# Reshaping a nanobody against a WXG100 protein

The target is a Mycobacteroides protein of the WXG100 family, whose members are associated with type VII secretion. The site is a largely helical surface where charged side chains mingle with hydrophobic ones.

Target sequence: MAERSYDLDAMQEHIDFLTKQIESLTDQAKNVERTAEGVLSQYEGQGAEKFMEASAEWRTKFAQHLESLGALRDRIKITHGNYLDARTKNREMFPGA

Starting nanobody: QVQLQESGGGLVQAGGSLRLSCAVSGSGIDILVVDWYRQAPGKQRELVASLLSPRKAFYADSVKGRFTITRDNAKNTVYLQMNSLKPEDTAVYYCHAIILNRGRGPSVSQYWGQGTQVTVSS

Predicted complex (target, then binder):
Amino acid sequence: MAERSYDLDAMQEHIDFLTKQIESLTDQAKNVERTAEGVLSQYEGQGAEKFMEASAEWRTKFAQHLESLGALRDRIKITHGNYLDARTKNREMFPGA
Amino acid sequence: QVQLQESGGGLVQAGGSLRLSCAVSGSGIDILVVDWYRQAPGKQRELVASLLSPRKAFYADSVKGRFTITRDNAKNTVYLQMNSLKPEDTAVYYCHAIILNRGRGPSVSQYWGQGTQVTVSS
């Protein structure tokens, strides 16, 4: 009973943390893209193509990481909601008790 | 749900032109990056064009000067204009996007369209 109650607070804290991390990492990725654009604007030809390809691979891997963090947050949200629903049903079954 | 829908492929004679479209559906989205890839039969998927900012695009050497990637932010649509097409451009073309969706909390995901066939006859 008491252990379940503070688990809800910990779940909410993890949801908030992952939300902020996703936003922060997205902003950092935008800065990396701006830097890559600046570098690529100084190059033409074969060097620019190879840098473009490496950047695309990096973006794909980084997006996969962010997607995994979002999935983890969403699974915690579902679990948190399920615990809240169960607590509400227990209160409805035993009002005033 | 975010979805990418390519269109504009088909059969064209060498020297001809096609314009591919990639329409991105969904509300509350920010399209962070858009790329076009292609895959010829028996070959690995290759990057064709990348749109890094509204004014900066990069192209594979094999298509540079012939292909142009652009974006219409009002329509959430990305285009690939393909001119002076050659038989070696024959492939399935895929739109790829990295998208921030803010709907029920920020989520970043990558999305691929189903592909559109481009066939260039000699």
């Amino acid at each position: 009973m008491a252990e379940r109650s503070y688990d809800l607070d910990a779940m909410q804290e993890h949801i908030d943390f992952l939300t902020k991390q996703i936003e922060s990492l997205t902003d950092q990725a935008k800065n990396v893209e701006r830097t890559a654009e600046g570098v690529l604007s100084q190059y033409e030809g074969q060097g620019a193509e190879k840098f473009m390809e490496a950047s695309a691979e990096w973006r794909t891997k980084f997006a996969q990481h962010l997607e995994s963090l979002g999935a983890l947050r969403d699974r915690i949200k579902i679990t948190h909601g399920n615990y809240l629903d169960a607590r509400t049903k227990n209160r409805e079954m035993f009002p005033g008790a | 749900q975010v979805q990418l829908q390519e269109s504009g492929g088909g059969l064209v004679q060498a020297g001809g032109s096609l314009r591919l479209s990639c329409a991105v559906s969904g509300s509350g989205i920010d399209i962070l990056v858009v790329d076009w890839y292609r895959q010829a039969p028996g070959k690995q998927r290759e990057l064709v064009a990348s749109l890094l900012s509204p004014r900066k695009a990069f192209y594979a050497d094999s298509v540079k000067g012939r292909f142009t990637i652009t974006r219409d932010n009002a329509k959430n649509t990305v285009y690939l204009q393909m001119n002076s097409l050659k038989p070696e451009d024959t492939a399935v073309y895929y739109c790829h996007a990295i998208i921030l969706n803010r709907g029920r909390g920020p989520s970043v995901s990558q999305y691929w369209g189903q592909g559109t066939q481009v066939t260039v006859s000699s």

The structures are computed, as is every verdict on whether binding rises, falls or holds; nothing is measured. Numbering is sequential along each chain, with no antibody scheme, and all substitutions are in the nanobody. Each design builds on the current lead, initially the starting nanobody.

## Contacts across the CDR loops

The first design combines Leu52 to Lys and Tyr59 to Met in CDR2 with Ser107 to Gly in CDR3. Leu52 grazes target Glu33, Glu37, Leu40 and Arg59, Tyr59 skims target Met52, and Ser107 hydrogen-bonds to target Arg73. Together they produce a large predicted loss in binding. No reliable complex emerges, and no single substitution can be blamed.

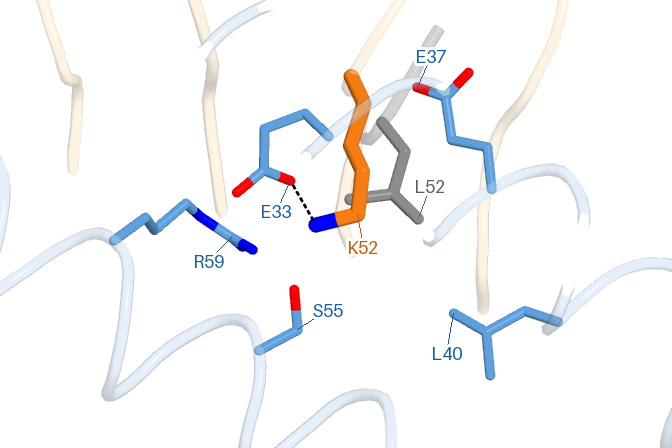
Leu52 to Lys near target Glu33, Glu37, Leu40 and Arg59, with the old side chain gray, the new one orange and target residues blue. Dashes in these pictures mark polar contacts in a single prediction; the text goes by what most predictions agree on, which may be fewer bonds.

Next come Leu32 to Val and Val33 to Ile in CDR1, with Val108 to Leu in CDR3. Leu32 brushes target Thr26 and Lys30, while Val33 rests on target Arg59 and Val108 on target Leu66. In short, the prediction is much worse. The binder's placement becomes uncertain even though all three stay hydrophobic, suggesting that shape matters.

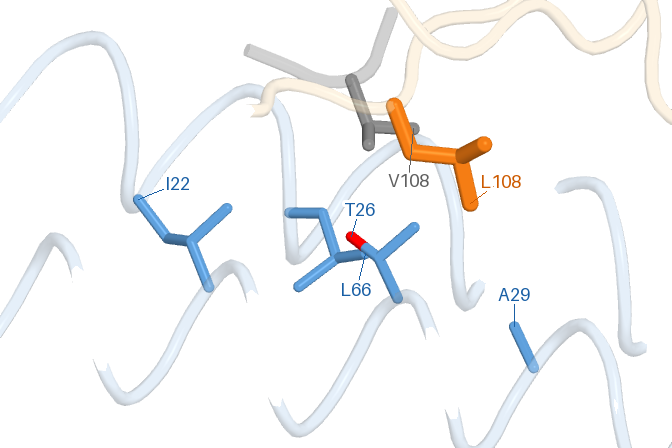
Val108 to Leu near target Ile22, Thr26, Ala29 and Leu66.

Lys56 to Arg changes a CDR2 residue lying against target Glu37 and Ser41. Once it is made, the binder is expected to grip about as tightly as the current lead, which stays. Arginine keeps the charge and the Glu37 contact; the Ser41 contact seems dispensable.

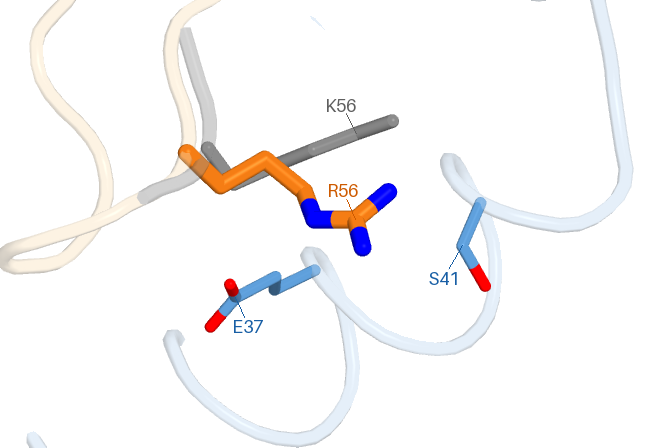
Lys56 to Arg beside target Glu37 and Ser41.

Ser107 to Trp replaces the small hydrogen-bond partner of target Arg73. The predicted interaction suffers badly. No dependable pose is found; a broad, rigid ring may fit poorly against this helix.

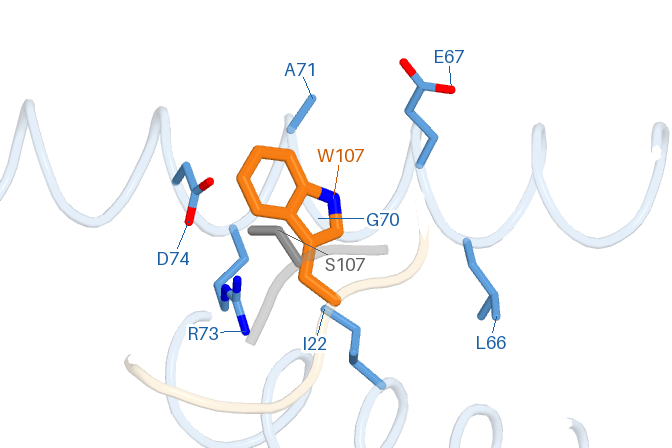
Ser107 to Trp near target Glu67, Gly70, Arg73 and Asp74.

## Charged patches on the target

Asp35 to Leu alters the CDR1 residue that forms a salt bridge with target Arg59. It makes for a far worse predicted binder. The complex cannot be modelled with confidence, plausibly because leucine offers arginine's charged tip neither an opposite charge nor a hydrogen bond.

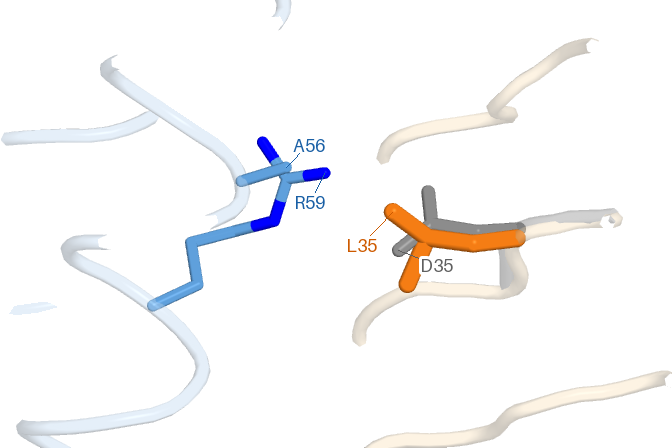
Asp35 to Leu, superimposed on the earlier complex, near target Ala56 and Arg59.

Another design pairs Pro54 to Glu with Ser107 to Arg. Pro54, in CDR2, has no lasting target contact, and Ser107 bonds to target Arg73. Here the pair raises predicted binding and becomes the current lead. Arg107 lies over target Gly70 and forms a salt bridge with target Asp74, while binder Gln110 gains a hydrogen bond to the backbone of target Thr60. Glu54 finds no steady partner, so the bridge is the likelier explanation, though neither substitution is tested alone.

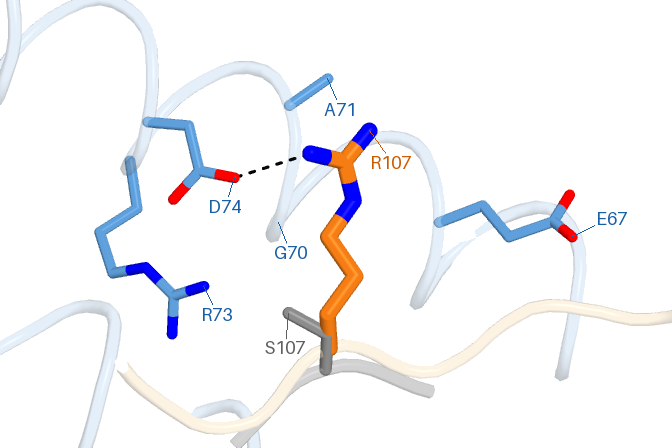
Ser107 to Arg near target Gly70, Ala71, Arg73 and Asp74.

Arg107 to Lys exchanges the residue touching target Gly70 and Asp74. Introduced into the current lead, it produces no net change in predicted binding, and arginine stays. Lysine loses the Gly70 contact but keeps the salt bridge, suggesting that a long, positive side chain is what counts.

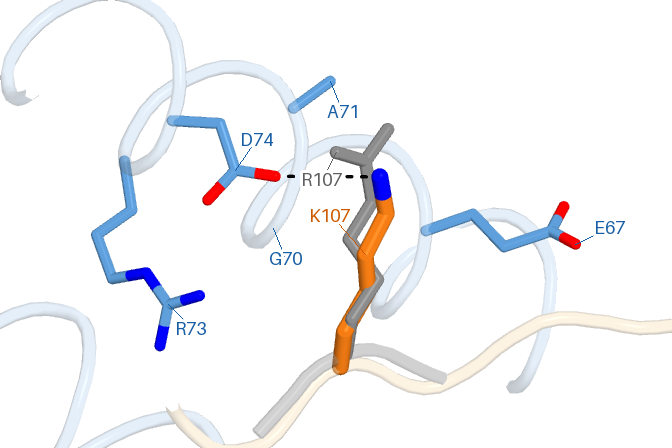
Arg107 to Lys near target Gly70 and Asp74.

## CDR2 and the surface around target Arg59

Lys56 to Ala, Phe58 to Leu and Ser109 to Gly come together. Lys56 touches target Glu37, Phe58 covers target Glu37, Leu40 and Met52, and Ser109 meets target Glu67. In a word, the prediction is neutral, and none is kept. Ala56 still reaches Glu37, Leu58 retains Leu40 and Met52, and Gly109 only skims Glu67. Binder Asp30 gains a salt bridge with target Lys30, and binder Leu32 settles on target Thr26, perhaps offsetting the trimmed contacts.

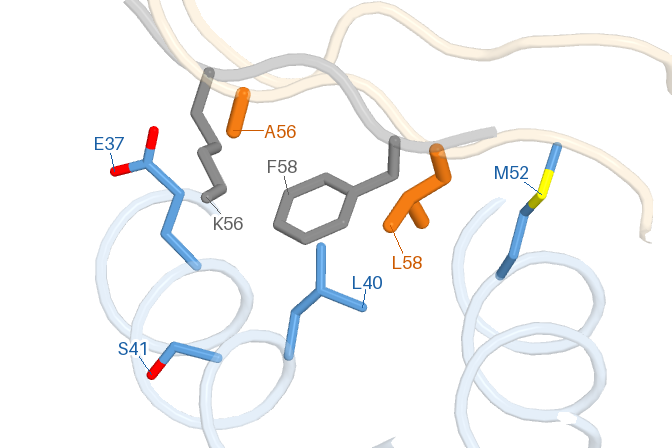
Phe58 to Leu and Lys56 to Ala near target Glu37, Leu40, Ser41 and Met52.

Asp35 to Gln revisits the salt bridge with target Arg59. The binder is now expected to grip more loosely than the current lead. Glutamine hydrogen-bonds to Arg59 but is uncharged, and binder Ser50 loses its own bond to that arginine. Read alongside the leucine result, this suggests that polarity helps but negative charge serves better.

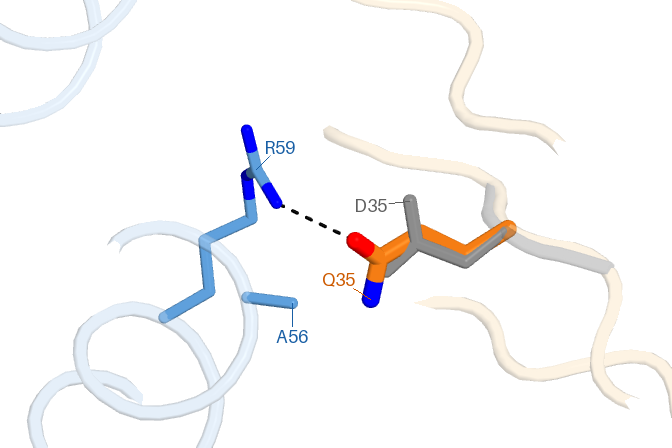
Asp35 to Gln near target Ala56 and Arg59.

Ser53 to Asn accompanies Phe58 to Met. Ser53 hydrogen-bonds to target Glu37, and Phe58 spans target Glu37, Leu40 and Met52. The modelled interaction is essentially unaffected, so the current lead stands. Asn53 preserves the hydrogen bond, Met58 covers Leu40 and Met52, and binder Leu32 again meets target Thr26. Each replacement apparently does much the same job as the original.

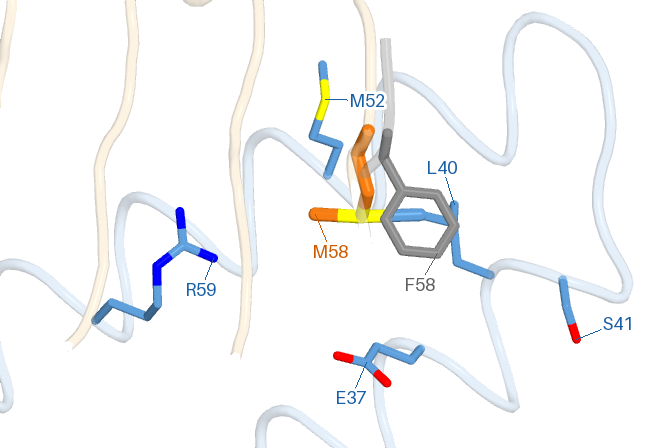
Phe58 to Met near target Glu37, Leu40 and Met52.

Ile98 to Glu changes a CDR3 residue nestled against target Arg59 and Ala63. It makes for a much poorer predicted binder, with no trustworthy pose. Although glutamate might seem suited to an arginine, it probably trades hydrophobic contact for a partly buried charge that is costly to strip of water.

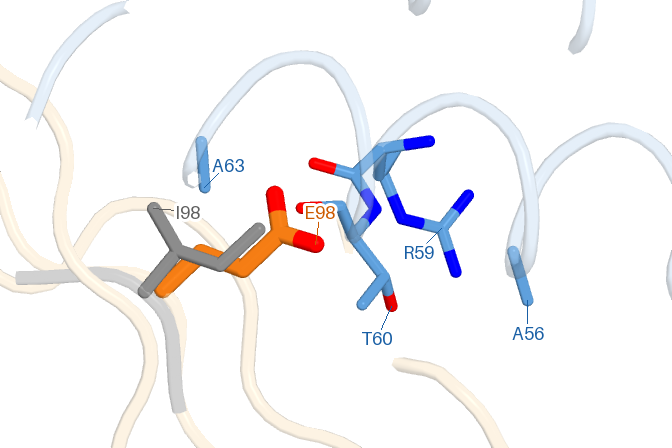
Ile98 to Glu, superimposed on the earlier complex, near target Arg59, Thr60 and Ala63.

Val33 to Pro changes another residue resting on target Arg59. Here predicted binding rises, and this design becomes the current lead. Proline touches both Arg59 and target Glu33; binder Leu52 gains contact with target Ala36, and binder His96 with target Thr60. The compact ring restricts the backbone and may hold CDR1 in a better-fitting shape.

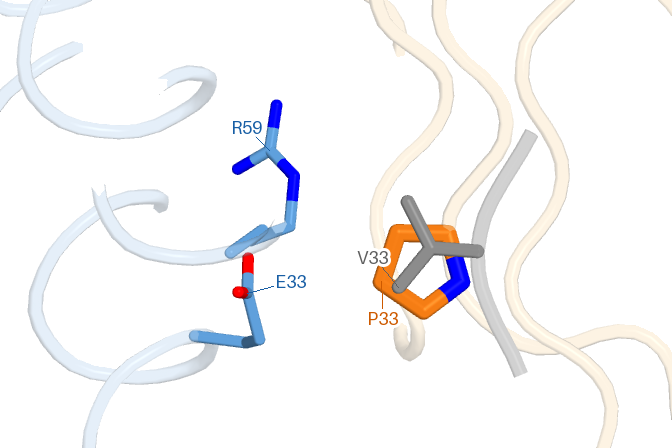
Val33 to Pro near target Glu33 and Arg59.

## CDR2 and CDR3 along the helices

Leu52 to Gly, His96 to Gln and Val108 to Ile alter residues lying, respectively, on target Ala36 and Glu37, on Thr60, and on Leu66. Introduced into the current lead, they produce a predicted loss in binding. Gly52 and Gln96 make only glancing contact, and binder Gln110 leaves target Ala63. Ile108 adds Ala63, and binder Ser53 gains hydrogen bonds to target Glu33, but the thinner packing may outweigh these gains.

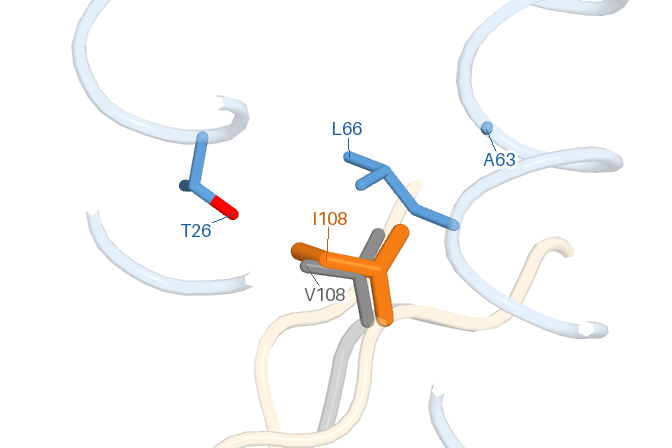
Val108 to Ile near target Thr26, Ala63 and Leu66.

Arg55 to Asn changes a CDR2 residue with no persistent target contact. In a word, the prediction is unchanged, and arginine stays. Asparagine also finds no partner, which probably explains the tolerance. Binder Arg107 gains a hydrogen bond to the backbone of target Gly70, without evident benefit.

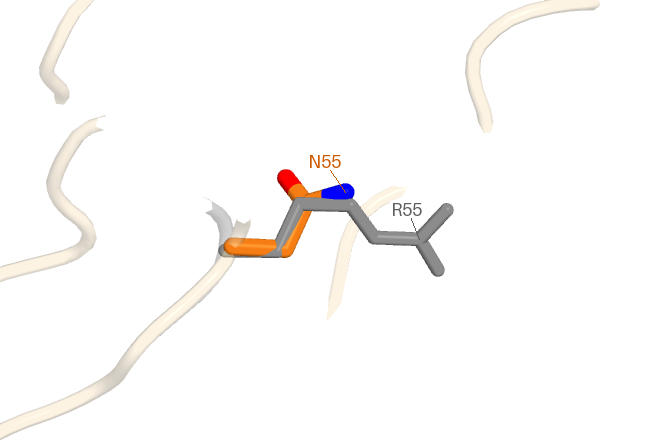
Arg55 to Asn, with no target residue close enough to draw.

Phe58 to Leu and Ser109 to Gly return, now with Pro33 present and Lys56 intact. Phe58 covers target Glu37, Leu40 and Met52, while Ser109 just grazes target Glu67. The binder is expected to hold more loosely than the current lead. Leu58 gives up Glu37, and Gly109 still grazes Glu67. The salt bridge from binder Asp30 to target Lys30 reappears, but binder Leu52 and His96 lose the contacts that came with Pro33, which may explain the decline.

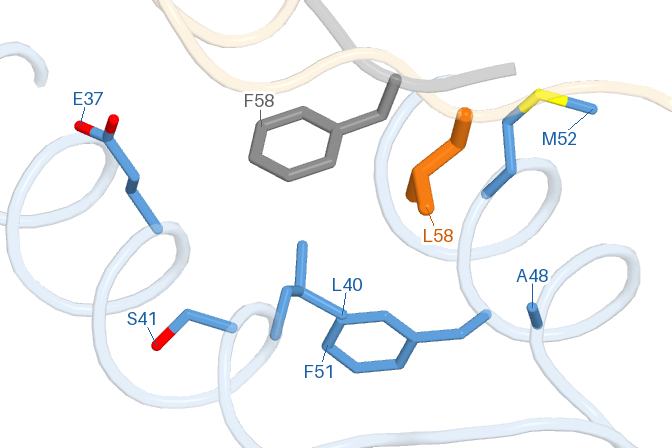
Phe58 to Leu near target Glu37, Leu40, Phe51 and Met52.

Lys56 to Gly, Phe58 to Leu and Gly103 to Val form another combination. Lys56 touches target Glu37, Phe58 covers the same patch as before, and Gly103 in CDR3 has no regular partner. The predicted interaction benefits, and this design becomes the current lead. Gly56 skims Glu37, Leu58 keeps target Leu40 and Met52, and Val103 makes no steady contact. Binder Ser53 meets target Lys30 and hydrogen-bonds to target Glu33, while binder Leu52 and Gln110 leave target Ala36 and Ala63. CDR2 may seat better, but similar Ser53 bonds arose in a weaker predicted binder, so contacts alone do not explain the gain.

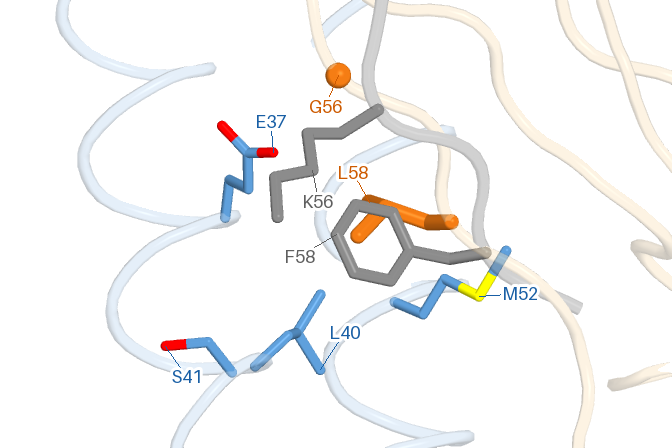
Phe58 to Leu and Lys56 to Gly near target Glu37, Leu40, Ser41 and Met52.

## The assembled interface

This last design is the best overall, with a confidently modelled interface and far better predicted binding than the start. It carries Pro33, Glu54, Gly56, Leu58, Val103 and Arg107, with Glu54 now touching target Lys30.

Final nanobody: QVQLQESGGGLVQAGGSLRLSCAVSGSGIDILPVDWYRQAPGKQRELVASLLSERGALYADSVKGRFTITRDNAKNTVYLQMNSLKPEDTAVYYCHAIILNRVRGPRVSQYWGQGTQVTVSS

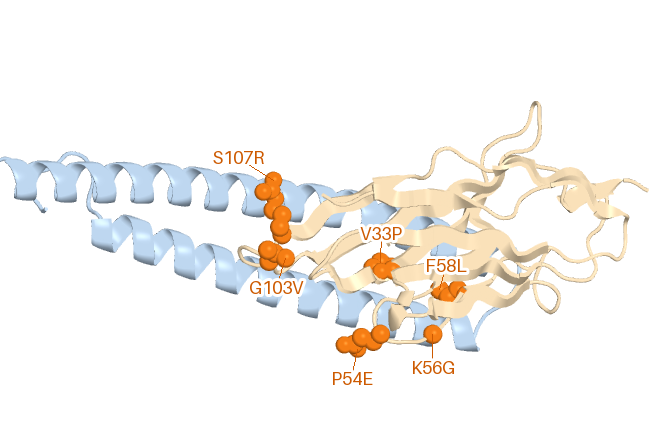
The final complex, with the target pale blue, the binder pale orange and side chains that differ from the start as orange spheres.

The predictions favor surrounding target Arg59 with negatively charged Asp35, hydrogen-bonding Ser50, compact Pro33 and hydrophobic Ile98. They also favor arginine or lysine at binder position 107 to reach target Asp74. Target Leu40 and Met52 suit a hydrophobic residue at binder position 58, although leucine's success depends on the accompanying substitutions. Binder Leu52 and Ser53 cover the region around target Glu33, Pro106 and Val108 supply nonpolar CDR3 contacts, and binder positions 55 and 56 appear tolerant.

The predictions argue against removing the charge at binder position 35, adding one at 98, or placing tryptophan at 107. Replacing Leu52 also looks risky, though that evidence comes only from combined substitutions.